Reading a nanobody's grip on a phage minor tail protein, one variant at a time

The target is a minor tail protein, or perhaps one domain of it, from an unclassified tailed phage (Caudoviricetes). The binder is a nanobody, a single antibody domain that usually grips its target through three loops, CDR1, CDR2 and CDR3. Both the structures and the direction of every binding change described here were predicted computationally; none has been confirmed by measurement. Residues are numbered sequentially along each chain.

Target sequence: MRQYARGYLAFCVKVGSHFKELLEEKGALREYNAETGADLGYLEAGSYGNQELFITTYCESAEPLEPKPVDVADFTEERMAVWRGQIQRFLRQAEIPPVNAIGFRIIADLDN

Starting nanobody: EVQLVESGGGLVQAGGSLRLSCVASGIDFDREMMAWYRQPPGNERDWVATIKKDKTAYADSVKGRFTVSRDNAKNTLYLQMNSLEPEDTATYYCWDWEDFIWGQGTLVTVSS

In silico complex, binder last:
């Protein structure tokens, strides 16, 4: 079966999918990263016709049958606090309301 | 420490009205940007309204029917909901942009 699938481990927050244009075409993330030195990104993930949008700091992915090692010692409270602050400041500055809490998520993606 | 407690939800017939309250403690109310979100059954939280100082903003689906306001003397945020529709059925959450915290929510059920 030719099914495209990818799993993600991301430190992230979900936002409304209609903000994609602001993030991508209008360069809000690029501007923020340049101003602050952060490395925020975004992730679109879901299934056909039903995509969700996330703003990320840490983001790692794996394809089926290709597990990737993750060293959890790298996820210190200090680093996560920095990541949370970066996302919060961006959301406030761009006036993008979060849909859920900022934190780690496992995200499944089909039909990239 | 900031705490938010929502109240005023209940069962109401379509066309009716409800007023929700969110009592905040531990914040300096004059400096807060606050919002209402709602989570329909089986769906993600969705933005409803924001108040920033004296400026307000609303989701298109509620414009003209809902009014956000606040009473700084009581540290209370309000959502006046008029002309309620079954699609307004959701758990309503108060959101604090300064501390990035949610309340526990109050359930609104609109029957046809």

In the starting model, CDR3 does most of the work. Trp97 lies against the target's Leu91, Arg92, Ile96, Pro97 and Pro98, and its backbone hydrogen-bonds to Arg92. Phe100 sits on Gln88, Leu91, Arg92 and Ile102, while Trp95 covers Pro98. In CDR2, Lys52 forms a salt bridge with the target's Glu95. The framework helps too: Tyr37 and Trp47 touch Pro97, and Glu44 pairs with Lys14, although the target's Glu52 brings a like charge close by. Each variant below is compared with the parent sequence, meaning the best design so far.

What happens to binding of the target when the binder carries M33I, W97L and F100W? Binding probably deteriorates, so the parent sequence stays. Met33, in CDR1, has no steady contact in the parent, but Trp97 and Phe100 are its broadest contacts. The variant has no reliable modelled placement, so its new contacts can't be read. One possible reason is that leucine covers less surface than Trp97 did.

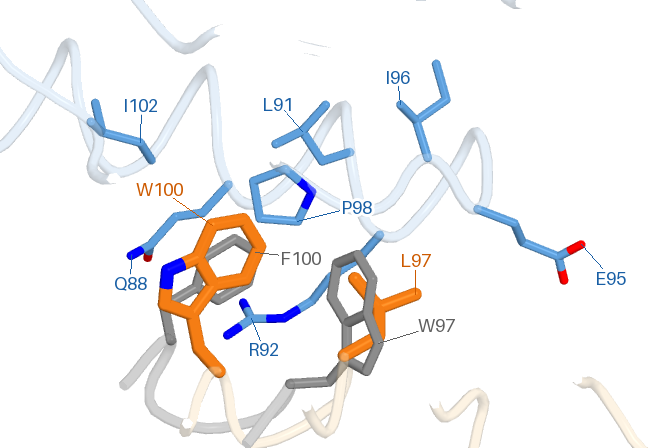
W97L and F100W in close-up, with the old side chains in gray, the new ones in orange and target residues including Leu91, Arg92 and Pro98 in blue. Each close-up shows one of several predicted models, with close polar atoms joined by dashes; the description keeps to bonds found in a majority of the models.

In which direction do E98K and F100W push binding? Downward, by prediction, and neither is kept. Glu98 in CDR3 only grazes the target's Arg92, whereas Phe100 is well buried against the helix residues Gln88, Leu91 and Arg92. No dependable pose shows what replaces them. Lysine does put a positive charge near Arg92, where the parent has a negative one, and that may contribute.

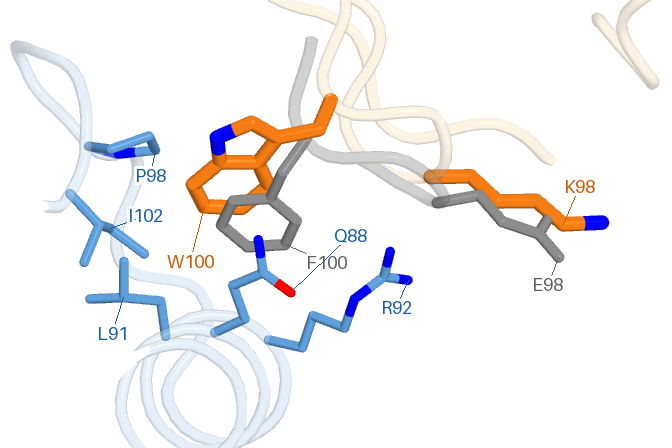
E98K and F100W in close-up, with the target's Gln88, Leu91, Arg92, Pro98 and Ile102.

Could K52Q, E98Y and F100I cost the binder some of its grip on the target? Yes, the grip is predicted to loosen, and the parent sequence is unchanged. Lys52 holds Glu95 through a salt bridge, Glu98 lightly touches Arg92, and Phe100 covers the helix. The variant's own interface can't be modelled with confidence. Glutamine carries no charge, so it can't keep the salt bridge, a likely part of the loss.

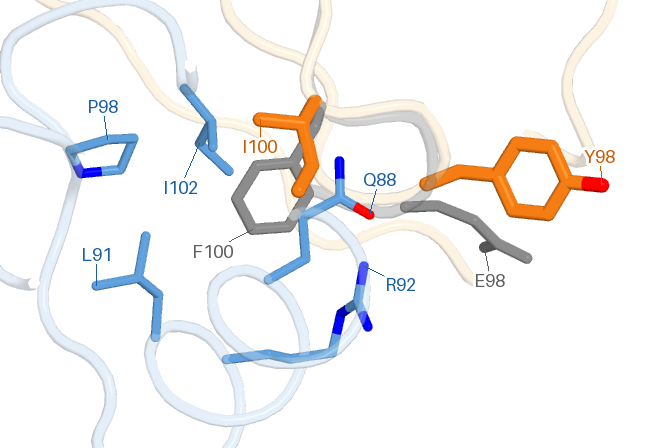
E98Y and F100I laid onto the earlier design's pose, near the target's Gln88, Leu91, Arg92, Pro98 and Ile102.

Do W95Q and E98S improve complementarity at the interface with the target? No, binding is expected to worsen, and both are dropped. Trp95 in CDR3 rests on the target's Pro98, and Glu98 is a marginal neighbor of Arg92. The variant's placement is uncertain. Glutamine is polar and lacks the aromatic face that tryptophan offers a proline, which may explain some of the drop.

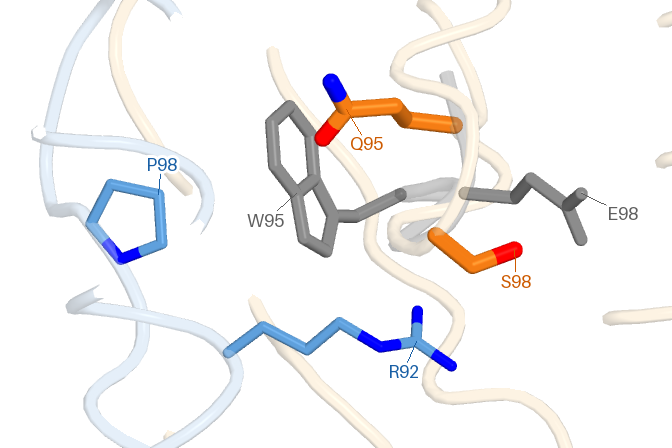
W95Q and E98S in close-up, with the target's Arg92 and Pro98.

What happens to binding when the binder carries T50N, W97L, D99T and F100W? Binding probably improves, and all of these substitutions enter the parent sequence. The modelled pose shifts. Leu97 now touches Arg92 and Glu95, a smaller footprint than Trp97 had, while Trp100 keeps Gln88, Leu91 and Arg92 and adds Pro98. Asn50 in CDR2 and Thr99 in CDR3 make only light contacts, with Pro97 and Arg92. Elsewhere, Met33 reaches Pro97 and Glu44 forms a salt bridge with the target's Arg105, while Tyr37 leaves Pro97. The larger aromatic at 100 may help, but the changes came together and can't be credited separately.

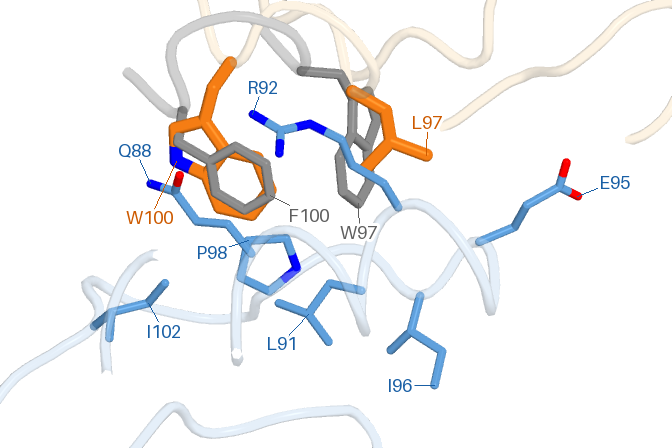
W97L and F100W in close-up, with target residues including Gln88, Leu91, Arg92, Glu95 and Pro98.

In which direction do N50Y and L97V push binding? Sharply downward, by prediction, so Asn50 and Leu97 stay. In the parent, Asn50 brushes Pro97 and Leu97 lies against Arg92 and Glu95. No trustworthy pose exists for the variant. Valine is shorter than leucine and may not reach as far, though the bulky tyrosine could equally be at fault.

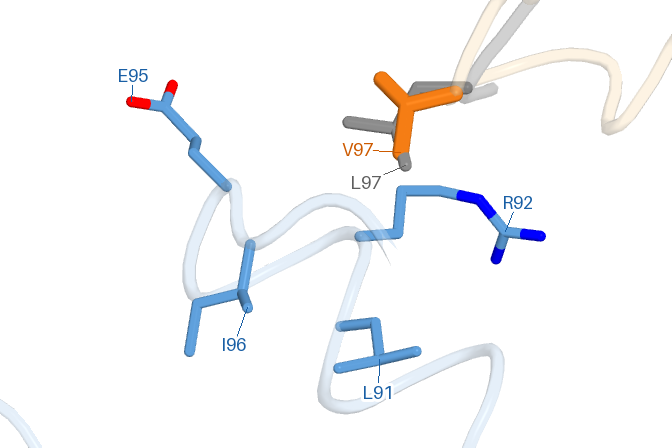
L97V in close-up, with the target's Leu91, Arg92, Glu95 and Ile96.

Could D30E, A57D and E98K cost the binder some of its grip? No, the grip is predicted to tighten, and all of them are carried forward. Residue 30, in CDR1, has no steady contact before or after. Ala57, in CDR2, had none either, but Asp57 hydrogen-bonds to the target's His18. Residue 98 holds Arg92 through its backbone, and that bond survives the change to lysine. Met33 loses Pro97. The new polar contact at His18, which alanine's side chain can't make, is the plainest candidate for the gain.

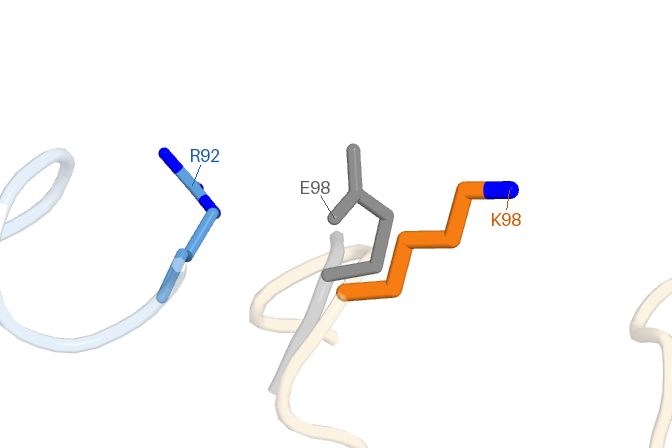
E98K in close-up, beside the target's Arg92.

Do N50L and D57G improve complementarity with the target? No, binding is predicted to worsen by a large margin, and the parent sequence stands. Leu50 actually sits more firmly on Pro97 than Asn50 did, and Tyr37 gains Val99. Gly57, however, has no side chain with which to hold His18, and that lost hydrogen bond may outweigh the added greasy contact.

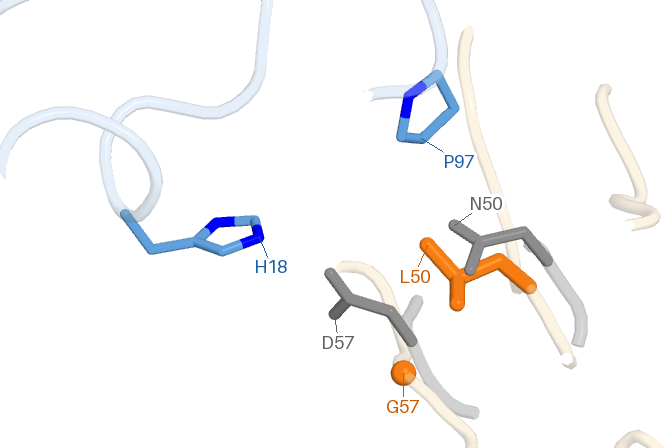
N50L and D57G in close-up, with the target's His18 and Pro97.

What happens to binding when the binder carries N50F, D57E, L97F and T99D? Binding probably deteriorates badly, and none is kept. Phe97 spreads over Arg92, Glu95, Ile96 and Pro97, more than Leu97 touched. But Phe50 and Asp99 have no steady contact, Glu57 loses His18, Lys52 no longer packs against Glu95, and Trp95 comes off Pro97. Glutamate keeps the charge of aspartate but is longer, which may be enough to spoil the fit at His18.

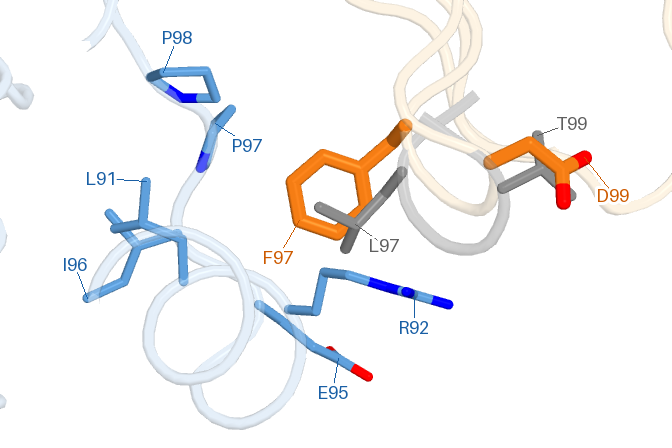
L97F and T99D in close-up, with target residues including Arg92, Glu95, Ile96 and Pro97.

In which direction do K52H and L97D push binding? Far downward, by prediction, leaving the parent sequence as it was. Lys52 both packs against Glu95 and pairs with its charge; Leu97 touches Arg92 and the same Glu95. The variant can't be placed reliably. Aspartate brings a negative charge towards Glu95, so repulsion is a reasonable suspect.

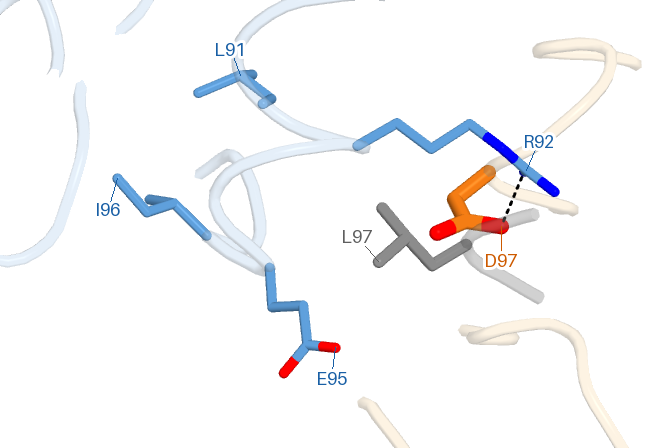
L97D in close-up, with the target's Leu91, Arg92, Glu95 and Ile96.

Could N50K, L97I and K98S cost the binder some of its grip? Yes, the grip is predicted to loosen greatly, and the parent sequence is retained. This is puzzling, because Lys50 gains Phe19, Pro97 and a side-chain hydrogen bond to the backbone of Glu95, while Met33, Tyr37 and Trp47 pick up contacts too. On the other side, Ile97 loses Glu95, the backbone bond from residue 98 to Arg92 disappears, and so does one between Trp47 and Val99. The contacts alone don't settle why the losses should win.

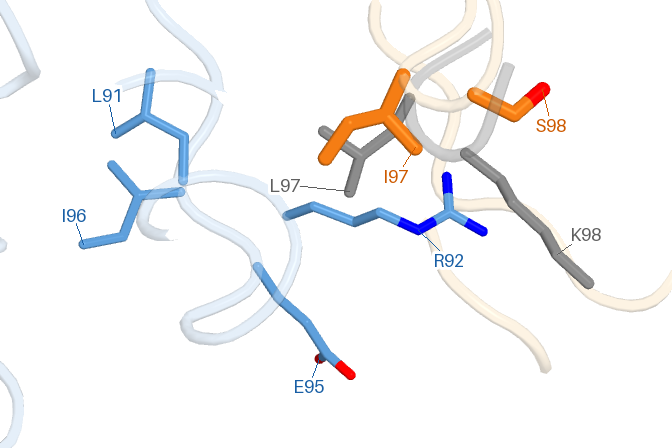
L97I and K98S in close-up, with the target's Leu91, Arg92, Glu95 and Ile96.

Do D57E, W95I, L97Y and T99Q improve complementarity? No, binding is predicted to be much worse, and all are set aside. The parent has Asp57 on His18, Trp95 across Pro97 and Pro98, Leu97 on Arg92 and Glu95, and Thr99 just touching Arg92. The variant gives no dependable pose. Isoleucine is smaller than tryptophan and not aromatic, so it probably covers the prolines less well.

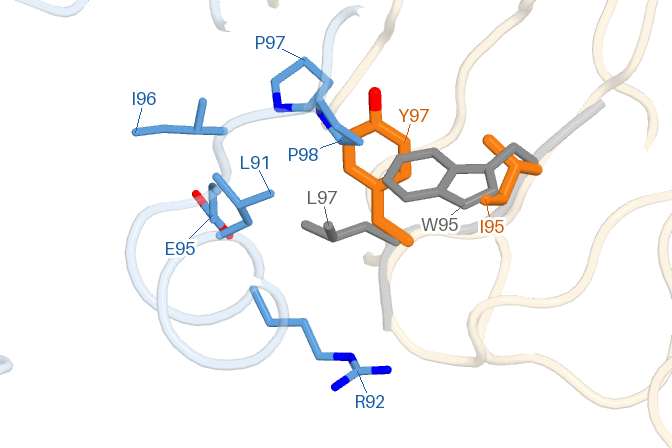
W95I and L97Y laid onto the earlier design's pose, near target residues including Arg92, Glu95, Pro97 and Pro98.

What happens to binding when the binder carries N50Q, W95M, L97F and W100Y? Binding probably deteriorates severely, and the parent sequence remains. Trp95 and Trp100 are the two large aromatics here, one on the prolines, the other on Gln88, Leu91, Arg92 and Pro98. With no reliable pose, the new contacts are unknown. Both replacements are smaller than tryptophan, which may leave surface uncovered.

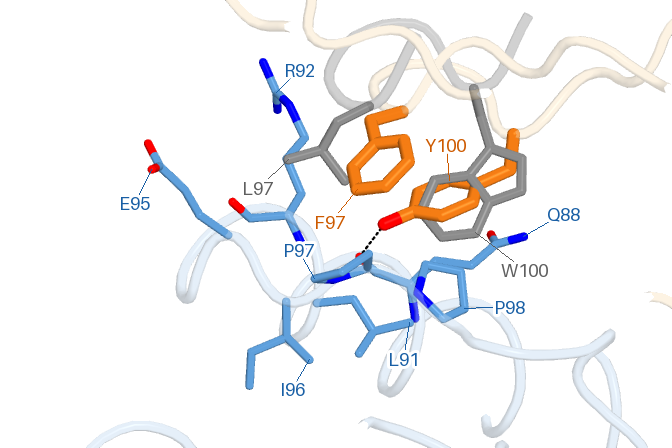
L97F and W100Y in close-up, with target residues including Gln88, Leu91, Arg92, Glu95 and Pro98.

In which direction do M33I and M34L push binding? Upward, by prediction, and both join the parent sequence. Ile33 touches Glu95, just as Met33 did, and residue 34, also in CDR1, has no steady contact either way. The visible changes are nearby: Asn50 and Leu97 now settle against Pro97, while Lys52 stops packing on Glu95 but keeps its salt bridge. Perhaps the different side-chain shapes in CDR1 subtly adjust the neighboring loops.

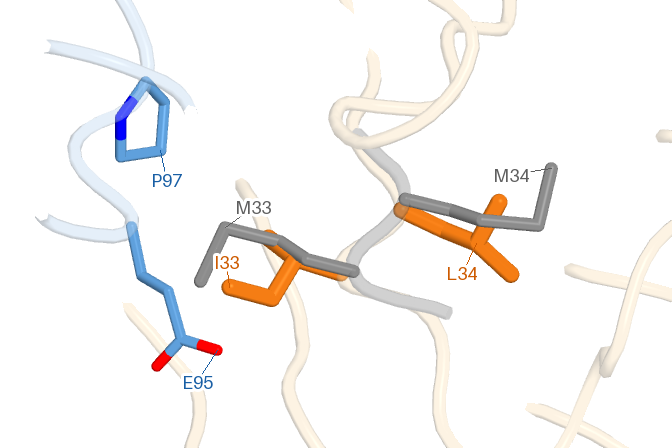
M33I and M34L in close-up, with the target's Glu95 and Pro97.

Could I33R and L97D cost the binder some of its grip? Yes, the grip is predicted to loosen greatly, and neither is adopted. Ile33 lies on Glu95, and Leu97 on Arg92, Glu95 and Pro97. The variant has no reliable placement. Arginine might have been expected to suit Glu95, but Asp97 swaps a greasy contact for a charged one, a plausible source of trouble.

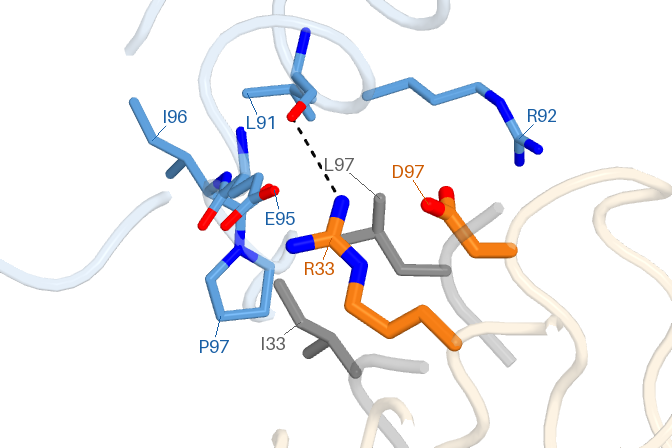
I33R and L97D in close-up, with the target's Leu91, Arg92, Glu95, Ile96 and Pro97.

Do D57K and T99H improve complementarity? No, binding is predicted to be far worse, and the parent sequence holds. His99 touches Arg92 as lightly as Thr99 did. Lys57 still rests against His18, but the hydrogen bond is gone. Replacing a negative side chain with a positive one beside a histidine, which can itself carry positive charge, may be unfavorable.

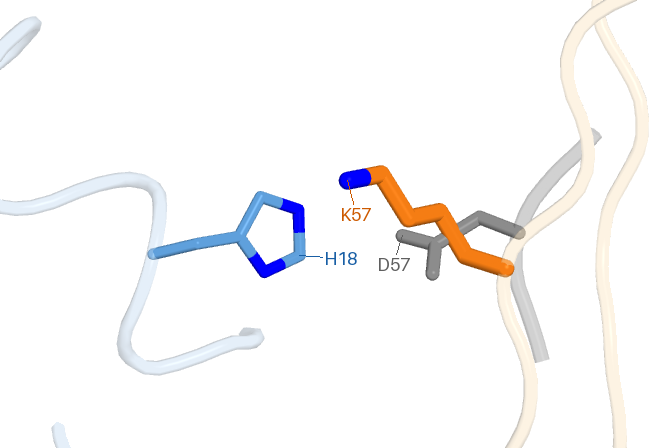
D57K in close-up, beside the target's His18.

What happens to binding when the binder carries K52Q and D57M? Binding probably deteriorates strongly, and both are rejected. Gln52 only skims Glu95 where Lys52 made a salt bridge, and Met57 packs against His18 without the hydrogen bond. Both substitutions trade a charged side chain for an uncharged one, which fits the loss of these polar links.

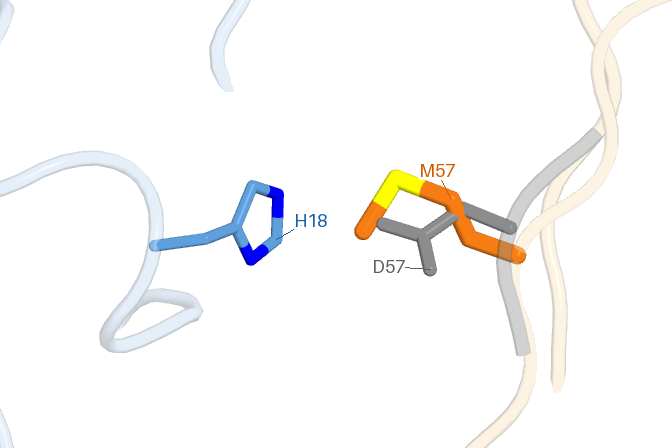
D57M in close-up, beside the target's His18.

In which direction do I33V, D57S and W100Y push binding? Far downward, by prediction, so the parent sequence is kept. Ile33 sits on Glu95, Asp57 bonds to His18, and Trp100 covers Gln88, Leu91, Arg92 and Pro98. No confident model shows the replacements. Each new side chain is smaller than the old one, so reduced coverage is a fair guess.

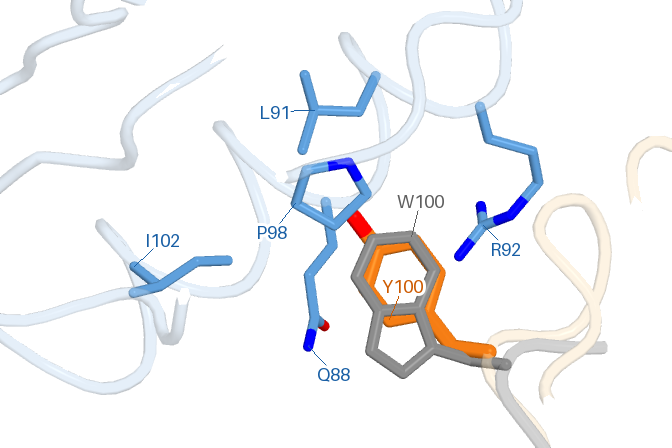
W100Y in close-up, with the target's Gln88, Leu91, Arg92, Pro98 and Ile102.

The overall best is therefore the design that took on M33I and M34L, predicted to bind far better than the start, through an interface modelled with moderate confidence.

Final nanobody: EVQLVESGGGLVQAGGSLRLSCVASGIDFEREILAWYRQPPGNERDWVANIKKDKTDYADSVKGRFTVSRDNAKNTLYLQMNSLEPEDTATYYCWDLKTWIWGQGTLVTVSS

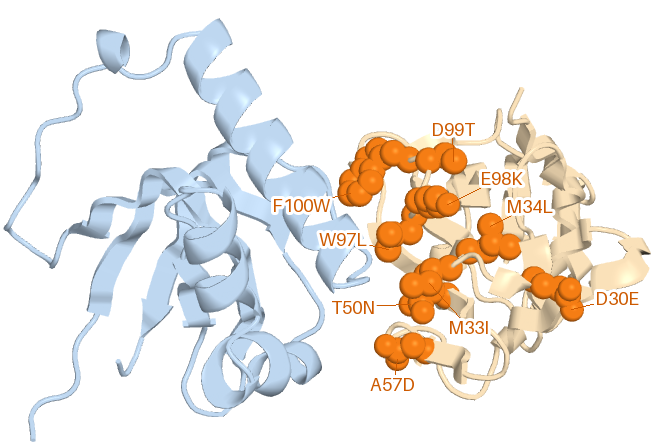
The whole final complex, with the target in pale blue, the binder in pale orange and the side chains that differ from the start as orange spheres.

What does this target want from a binder? The predictions favor broad aromatics at 95 and 100 in CDR3: Trp95 over Pro97 and Pro98, Trp100 over Gln88, Leu91, Arg92 and Pro98. Smaller replacements for either tryptophan appear only in losing variants. Trp100 is not sufficient by itself, since F100W also features in losing variants built on the start. Between them, position 97 favors leucine, mid-sized and greasy; valine, isoleucine, aspartate and larger aromatics all come with losses.

In CDR2, the predictions favor a positive Lys52 facing Glu95 and a negative Asp57 bonded to His18. Even glutamate fares poorly at 57, so charge alone seems not to be enough. Asn50 is best left modest and polar, since larger side chains there accompany losses even when they add contacts. Ile33 suits CDR1, and Lys98 is favored in the later designs, where its backbone holds Arg92, though E98K appeared in a losing variant earlier. In the framework, Glu44 pairs with Arg105, and Tyr37 and Trp47 support the loop around Pro98 and Val99.

What to avoid, then, is shrinking the tryptophans, placing acid at 97, or giving up the charged partners of Glu95 and His18. Since every variant combined several substitutions, these are lessons about combinations, and no single position has been proven responsible.